# Designing a helical minibinder for the Mrr restriction system protein

The target is the Mrr restriction system protein from Methanobrevibacter, possibly a single domain of it. Its binding site spans beta strands, the helices beside them and the surrounding loops.

Target sequence: MVSDIIDYPSDNFFKLIIDLLVSMGYGGGRKQTQSNLKIMDNKTIFVEGIINEDILGLRKIYLKAIQSKDNISQDEIQDFMKKLNTCNAENGILITTSDFEINEFTKNNNIRLINGSELINLISEYGT

The binder has 63 residues and meets this site with two helices.

Starting binder: MSEEEKRQLRFGYFTVIIVAAFLILISRYMFKNGEISEKTYKKNVKMYSRVGEKNLKKMKKVS

This is the structural model for those sequences.
Amino acid sequence: MVSDIIDYPSDNFFKLIIDLLVSMGYGGGRKQTQSNLKIMDNKTIFVEGIINEDILGLRKIYLKAIQSKDNISQDEIQDFMKKLNTCNAENGILITTSDFEINEFTKNNNIRLINGSELINLISEYGT
Amino acid sequence: MSEEEKRQLRFGYFTVIIVAAFLILISRYMFKNGEISEKTYKKNVKMYSRVGEKNLKKMKKVS
């Protein structure tokens, strides 16, 4: 299934991510998962949305992934956390290709912050 | 292994799958913009897809 990604256009790549998540039981169905994820198309790539972790939609993950040269500010991290709570999501994943400007903020649980260095490390560690 | 430990493992594998998918999307954008060659784009997609498949298999093993 994942081996077929190479032949898909950009829009079909997003659809393949949806199909993968649905086959794993996430998202509550193909159409629901598609409506919950958006790609913002410009010079900076955004993916933002909610993924159901189970088929019944009882556990939710709030996802935001940003390709940017600018670091993610403390205010942006707090906005992400506010949206996470508003969506009643149990877990959050916030990804940037750059870094985070964290001052005195402490996040306890349920949020994974991933910067550009960690993206590379994750692929290297799990790629062999 | 406790149910909470299983959930944490699944979340970790899921996170890597999302990262791999995001890197494929970035690679496609870079190719469309002329920042990388078609050869490099195809290499990246192959590499990141394998990472995704490997972690999906691990995730399925955690019951």

All structures and binding outcomes here are computational predictions, not experimental measurements. Each mutant is compared with the parent sequence, meaning the best design so far. Replacements are always in the binder.

## The first helix and the edges of the site

Mutant 1 changes Val19 to Glu, Arg28 to His and Asn55 to Val. Val19 rests against target Leu119 and Ile123, Arg28 meets target Pro9 and Ser10, and Asn55 grazes target Tyr126. Relative to the parent sequence, this is predicted to be a much poorer binder. No reliable pose emerges. Burying a carboxylate among hydrocarbon side chains is a plausible cause, though Glu19 is not tested alone.

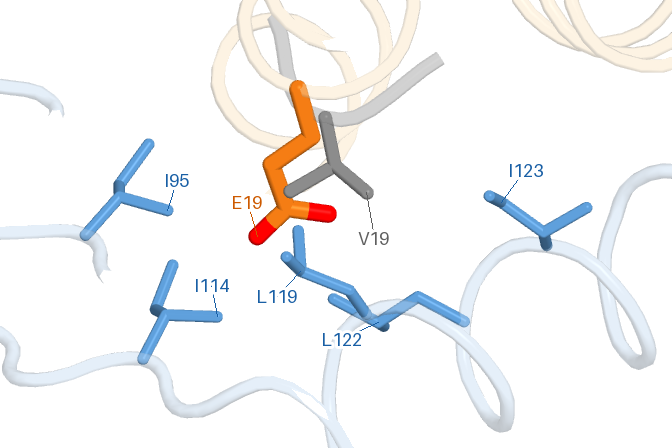
Val19 to Glu near target Leu119, Leu122 and Ile123, with the old side chain gray, the new one orange and target residues blue. Only one of the repeated predictions is pictured each time, with dashes for its possible hydrogen bonds; the text counts only contacts that most of the models share.

Mutant 2 changes Tyr29 to Phe and Met59 to Phe. Tyr29 touches target Ile45, and Met59 touches target Met24 and Tyr26. Predicted affinity is compromised. Phe29 keeps its partner, while Phe59 retains only target Met24. A rigid ring may fit there less well than flexible methionine.

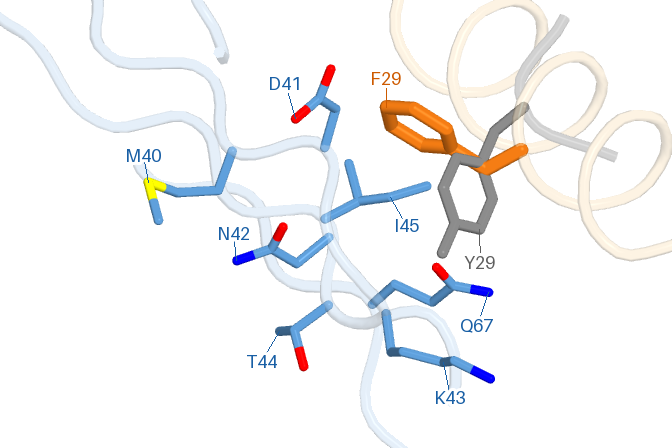
Tyr29 to Phe near target Asp41, Asn42, Lys43 and Ile45.

## The central strands and the neighboring helices

Mutant 3 changes Thr15 to Trp and Val51 to Glu. Thr15 lies against target Ile93 and Arg112, and Val51 against target Ile123 and Tyr126. I'd call this pair a heavy loss for predicted binding. The binder cannot be placed with confidence. Tryptophan may crowd the strands, or glutamate may be costly on a nonpolar patch.

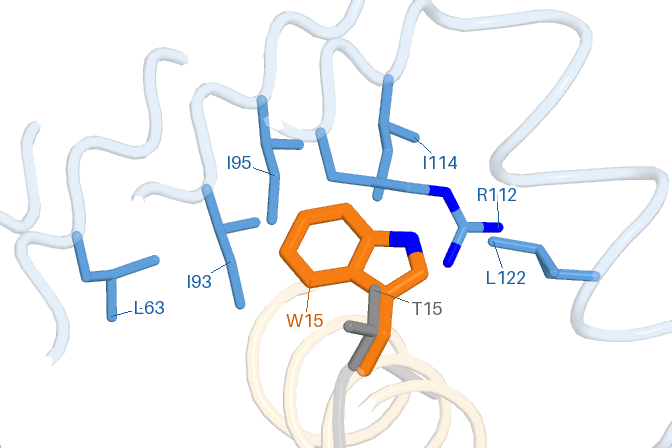
Thr15 to Trp, laid onto the parent's pose, near target Ile93, Arg112 and Ile114.

Mutant 4 changes Phe14 to Tyr, Leu23 to Tyr and Glu53 to Asp. Phe14 sits among target Leu21, Tyr26, Ile51, Ile61 and Ile93. Leu23 meets target Ile123, and Glu53 has no steady partner. Computed affinity is greatly diminished, and the pose is uncertain. A hydroxyl in the oily pocket around position 14, or extra bulk at 23, could be responsible.

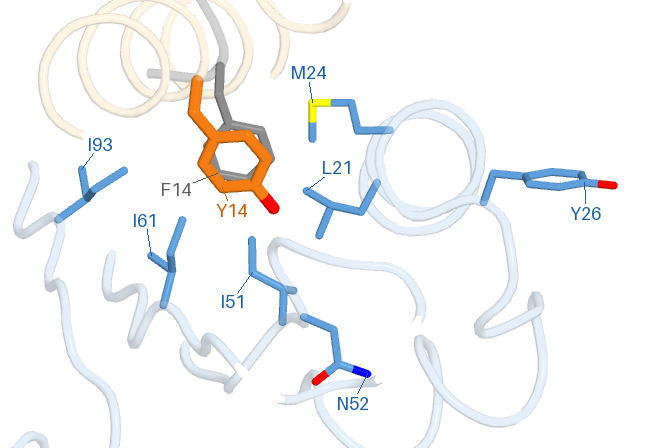
Phe14 to Tyr among target Leu21, Tyr26, Ile51, Ile61 and Ile93.

Mutant 5 changes Thr15 to Ile, Val45 to Glu and Val51 to Leu. Val45 has no lasting contact, while Thr15 adjoins target Ile93 and Arg112, and Val51 target Ile123 and Tyr126. Modelled binding deteriorates. Leu51 keeps its partners, but Ile15 switches to target Ile114. Contacts appear elsewhere, including binder Tyr13 with target Tyr126, yet binder Phe14 leaves target Ile93 and binder Tyr48 leaves target Ile123. The larger side chains may disturb neighboring packing.

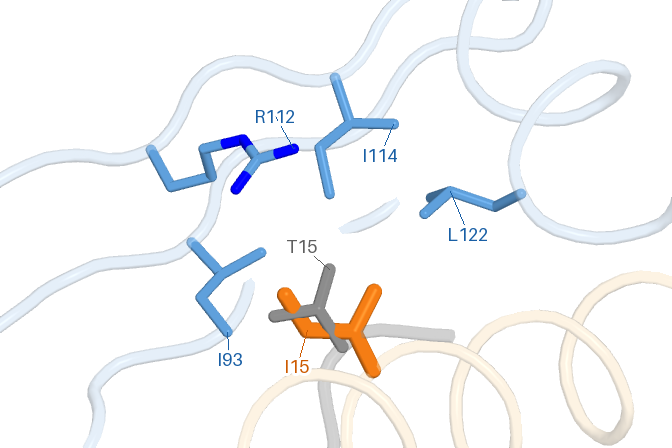
Thr15 to Ile near target Ile93, Arg112, Ile114 and Leu122.

Mutant 6 changes Phe14 to Ile, Val19 to Tyr and Ile24 to Leu. Phe14 fills the pocket by target Ile61, Val19 meets target Leu119 and Ile123, and Ile24 touches target Phe13. Given these replacements, the mutant is expected to fall far short of the parent sequence. Without a dependable pose, we can only suspect a cavity at 14 or crowding at 19.

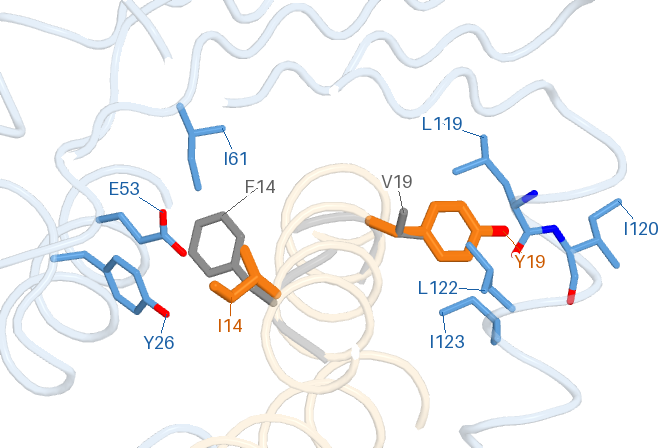
Val19 to Tyr and Phe14 to Ile, laid onto the parent's pose, with target Tyr26, Ile61, Leu119 and Ile123.

## Along the length of the first helix

Mutant 7 changes Ala20 to Trp, Ala21 to Tyr and Ile26 to Tyr. Ala20 brushes target Ile123, Ala21 meets target Ile17, and Ile26 meets target Gln67. Together they make a much poorer predicted binder, with no trustworthy placement. Three large rings may prevent the helix from seating closely.

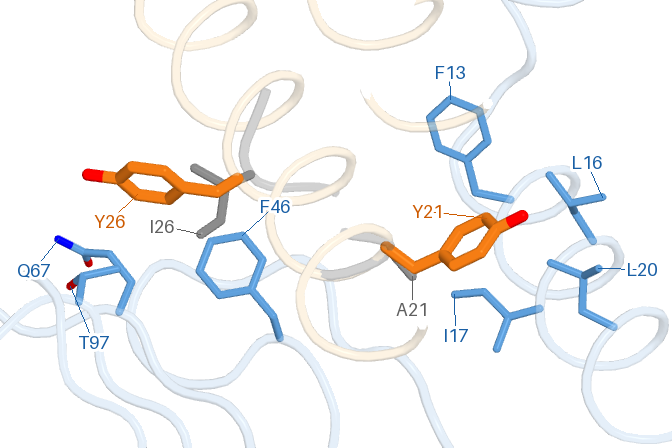
Ala21 to Tyr and Ile26 to Tyr with target Phe13, Ile17, Leu20 and Gln67.

Mutant 8 changes Phe11 to Tyr and Tyr29 to Ile. Phe11 nestles among target Ile61, Asn91, Ile93 and Arg112, while Tyr29 covers target Ile45. Predicted affinity is severely compromised, and the complex is poorly defined. Burying a hydroxyl at 11 or losing the ring at 29 could each contribute.

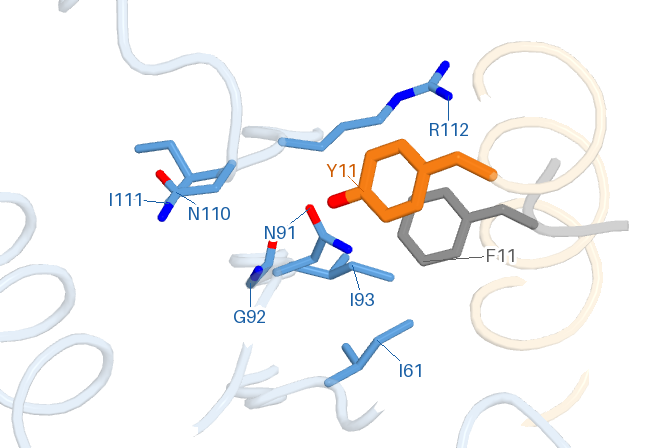
Phe11 to Tyr among target Ile61, Asn91, Ile93 and Arg112.

Mutant 9 changes Val19 to Glu, Tyr29 to His and Asn55 to Leu. Val19 contacts target Leu119 and Ile123, Tyr29 contacts target Ile45, and Asn55 skims target Tyr126. I'd call this a large setback for modelled binding. No convincing pose forms. Glu19 is shared with mutant 1, strengthening the suspicion that its nonpolar surroundings disfavor charge.

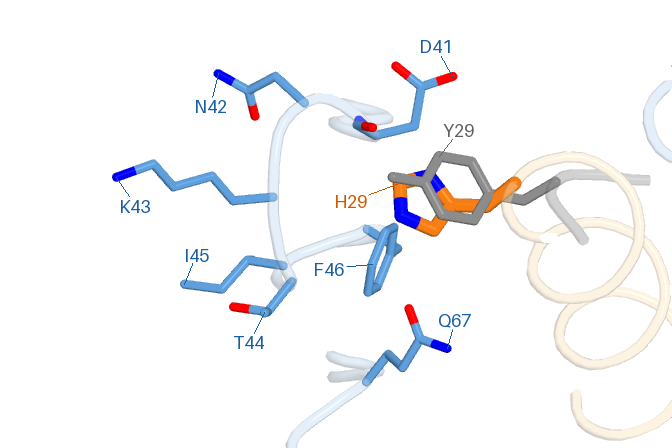
Tyr29 to His near target Asp41, Asn42, Ile45 and Gln67.

Mutant 10 changes Val16 to Arg and Lys46 to Tyr. Val16 leans on target Tyr126, and Lys46 has no regular partner. Computed affinity is diminished. Arg16 now touches target Leu122 and forms a salt bridge with target Glu125, while Tyr46 grazes target Val2. Binder Lys54 gains target Tyr126, but binder Thr15 loses target Ile93. The new ion pair may not repay the altered packing.

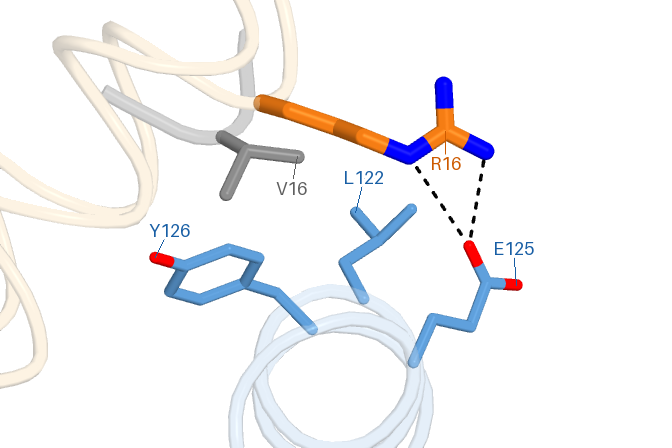
Val16 to Arg beside target Leu122, Glu125 and Tyr126.

## The strands and their adjoining loops

Mutant 11 changes Tyr29 to Phe, Gly52 to Ala and Leu56 to Met. Tyr29 meets target Ile45, Leu56 meets target Met24, and Gly52 makes no steady contact. Predicted binding improves, and this becomes the parent sequence. Phe29 reaches target Asp41 and Lys43 as well as Ile45, Met56 keeps target Met24, and binder Ile17 gains target Leu21. Ala52 still lacks a partner but may stabilize the second helix. Phe29 also appears in the poorer mutant 2, so the credit stays with the combination.

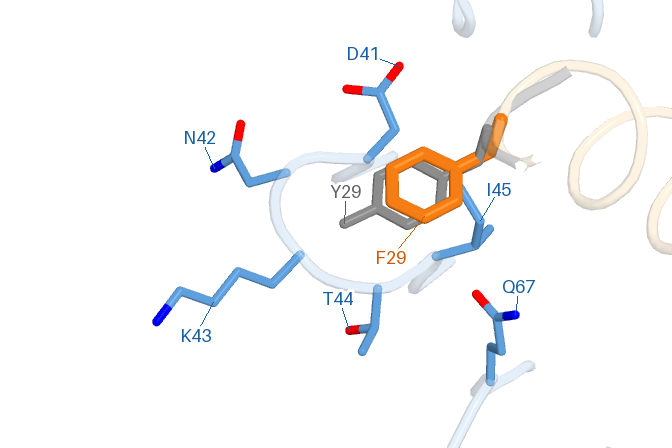
Tyr29 to Phe beside target Asp41, Lys43 and Ile45.

Mutant 12 changes Phe22 to Ser and Lys60 to Asn. Phe22 covers target Ala65, Ile66, Gln67 and Ile95, whereas Lys60 has no persistent contact. This mutant is expected to fall far below the parent sequence, and its placement is unreliable. The likeliest cause is that small, polar serine cannot cover the strands as the ring does.

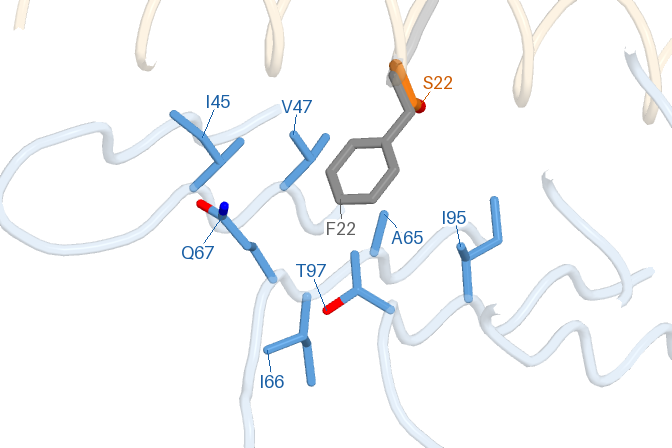
Phe22 to Ser, laid onto the parent's pose, near target Ala65, Ile66, Gln67 and Ile95.

## The polar rim and the second helix

Mutant 13 changes Gly12 to Asp and Lys42 to Tyr. Gly12 only just reaches target Arg112, and Lys42 has no steady partner. The pair makes a better predicted binder and is carried into the parent sequence. Asp12 forms a salt bridge with target Arg112, while Tyr42 stays unengaged. Binder Arg10 and Lys54 gain hydrogen bonds to the backbone of target Gly57 and Thr128, respectively, and binder Phe14 gains target Leu58. Adding a complementary charge without sacrificing a packing side chain probably helps, although Asp12 is not tested alone.

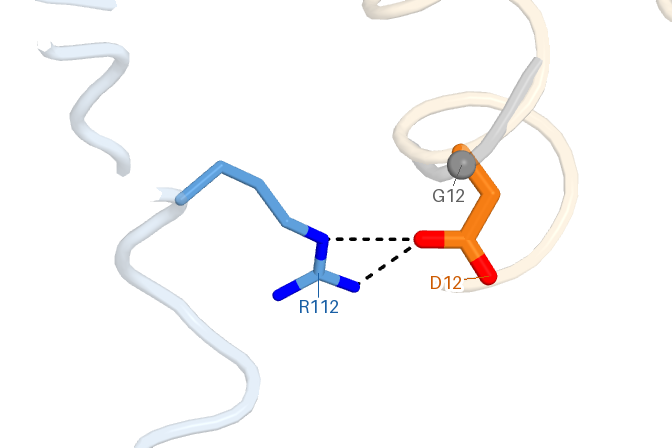
Gly12 to Asp beside target Arg112.

Mutant 14 changes Ala21 to Phe, Tyr41 to Met and Lys54 to Glu. Ala21 touches target Ile17, Tyr41 has no lasting contact, and Lys54 hydrogen bonds to the backbone of target Gly127 and Thr128. Predicted affinity is compromised. The pose shifts, with Phe21 still on target Ile17 and Met41 reaching target Ile6. Glu54 disengages, and binder Arg10 loses its backbone bond. Glutamate's side chain cannot donate hydrogen bonds as lysine's does, and the new ring may also displace the helix.

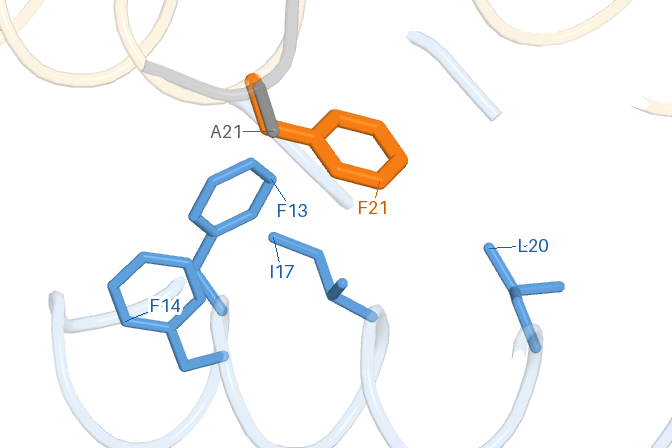
Ala21 to Phe near target Phe13, Phe14, Ile17 and Leu20.

Mutant 15 changes Gln8 to Lys, Tyr42 back to Lys and Met56 to Ile. In this parent, Gln8 touches target Asn109, Met56 touches target Leu56, and Tyr42 has no steady partner. I'd call the set a loss for computed binding. Lys8 merely brushes target Asn109, Ile56 meets target Met24 instead, and binder Ile18 gains target Phe14. Branched isoleucine may lack methionine's reach, but the contacts single out no cause.

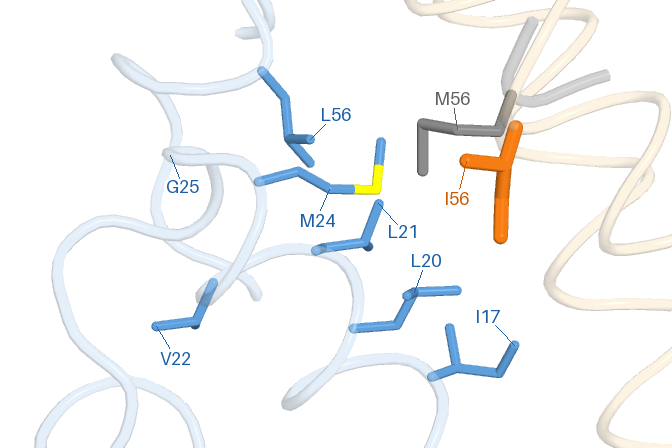
Met56 to Ile near target Leu21, Met24 and Leu56.

Mutant 16 changes Arg7 to Asp and Lys54 to His. Arg7 lies against target Arg59 despite their like charges, and Lys54 bonds to the backbone of target Gly127 and Thr128. Modelled affinity is diminished. Asp7 makes a salt bridge with target Arg59, but the pose shifts and His54 only skims target Tyr126 and Thr128. Binder Met56 gains target Met24, while binder Arg10 releases target Gly57. As in mutant 14, lost backbone hydrogen bonds may outweigh the new contacts.

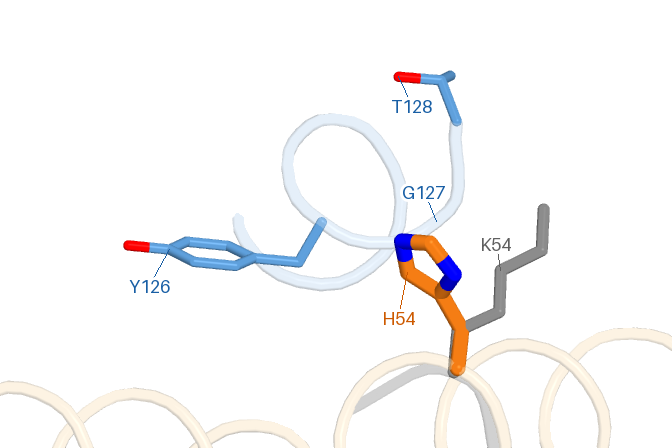
Lys54 to His beside target Tyr126, Gly127 and Thr128.

## The whole interface

The best design is mutant 13, which has a confidently modelled interface and is predicted to bind far better than the start. It carries Gly12 to Asp, Tyr29 to Phe, Lys42 to Tyr, Gly52 to Ala and Leu56 to Met.

Final binder: MSEEEKRQLRFDYFTVIIVAAFLILISRFMFKNGEISEKTYYKNVKMYSRVAEKNMKKMKKVS

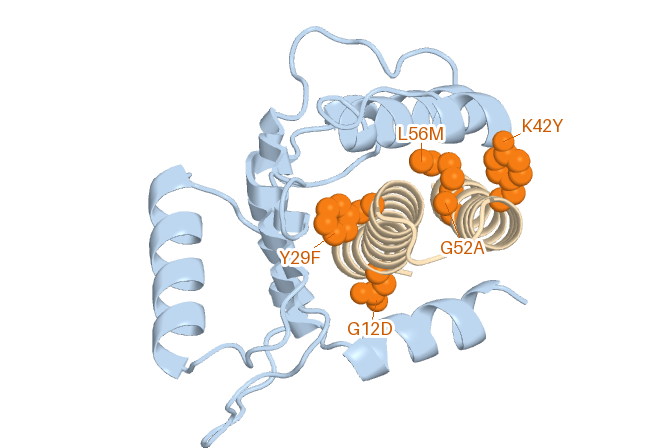
The final complex, with the target pale blue, the binder pale orange and side chains that differ from the start as orange spheres.

The predictions favor a closely fitted hydrophobic face on the first helix. Binder Phe11 and Phe14 cover the region around target Ile61, Phe22 lies across the strands, and Phe29 meets target Ile45. Between these rings, compact side chains suit binder positions 15, 16, 19 and 21. On the second helix, the favored design has Val51 against target Ile123 and flexible methionines at 56 and 59.

At the rim, the predictions favor an acid at binder position 12 facing target Arg112, and long hydrogen bond donors at 10 and 54 reaching the target backbone. They argue against charge at 19 or 51, added hydroxyls at 11 or 14, a small polar residue at 22, bulk at the compact positions, and salt bridges gained at the expense of existing contacts. Because every mutant combines replacements, these preferences for individual positions remain inferences.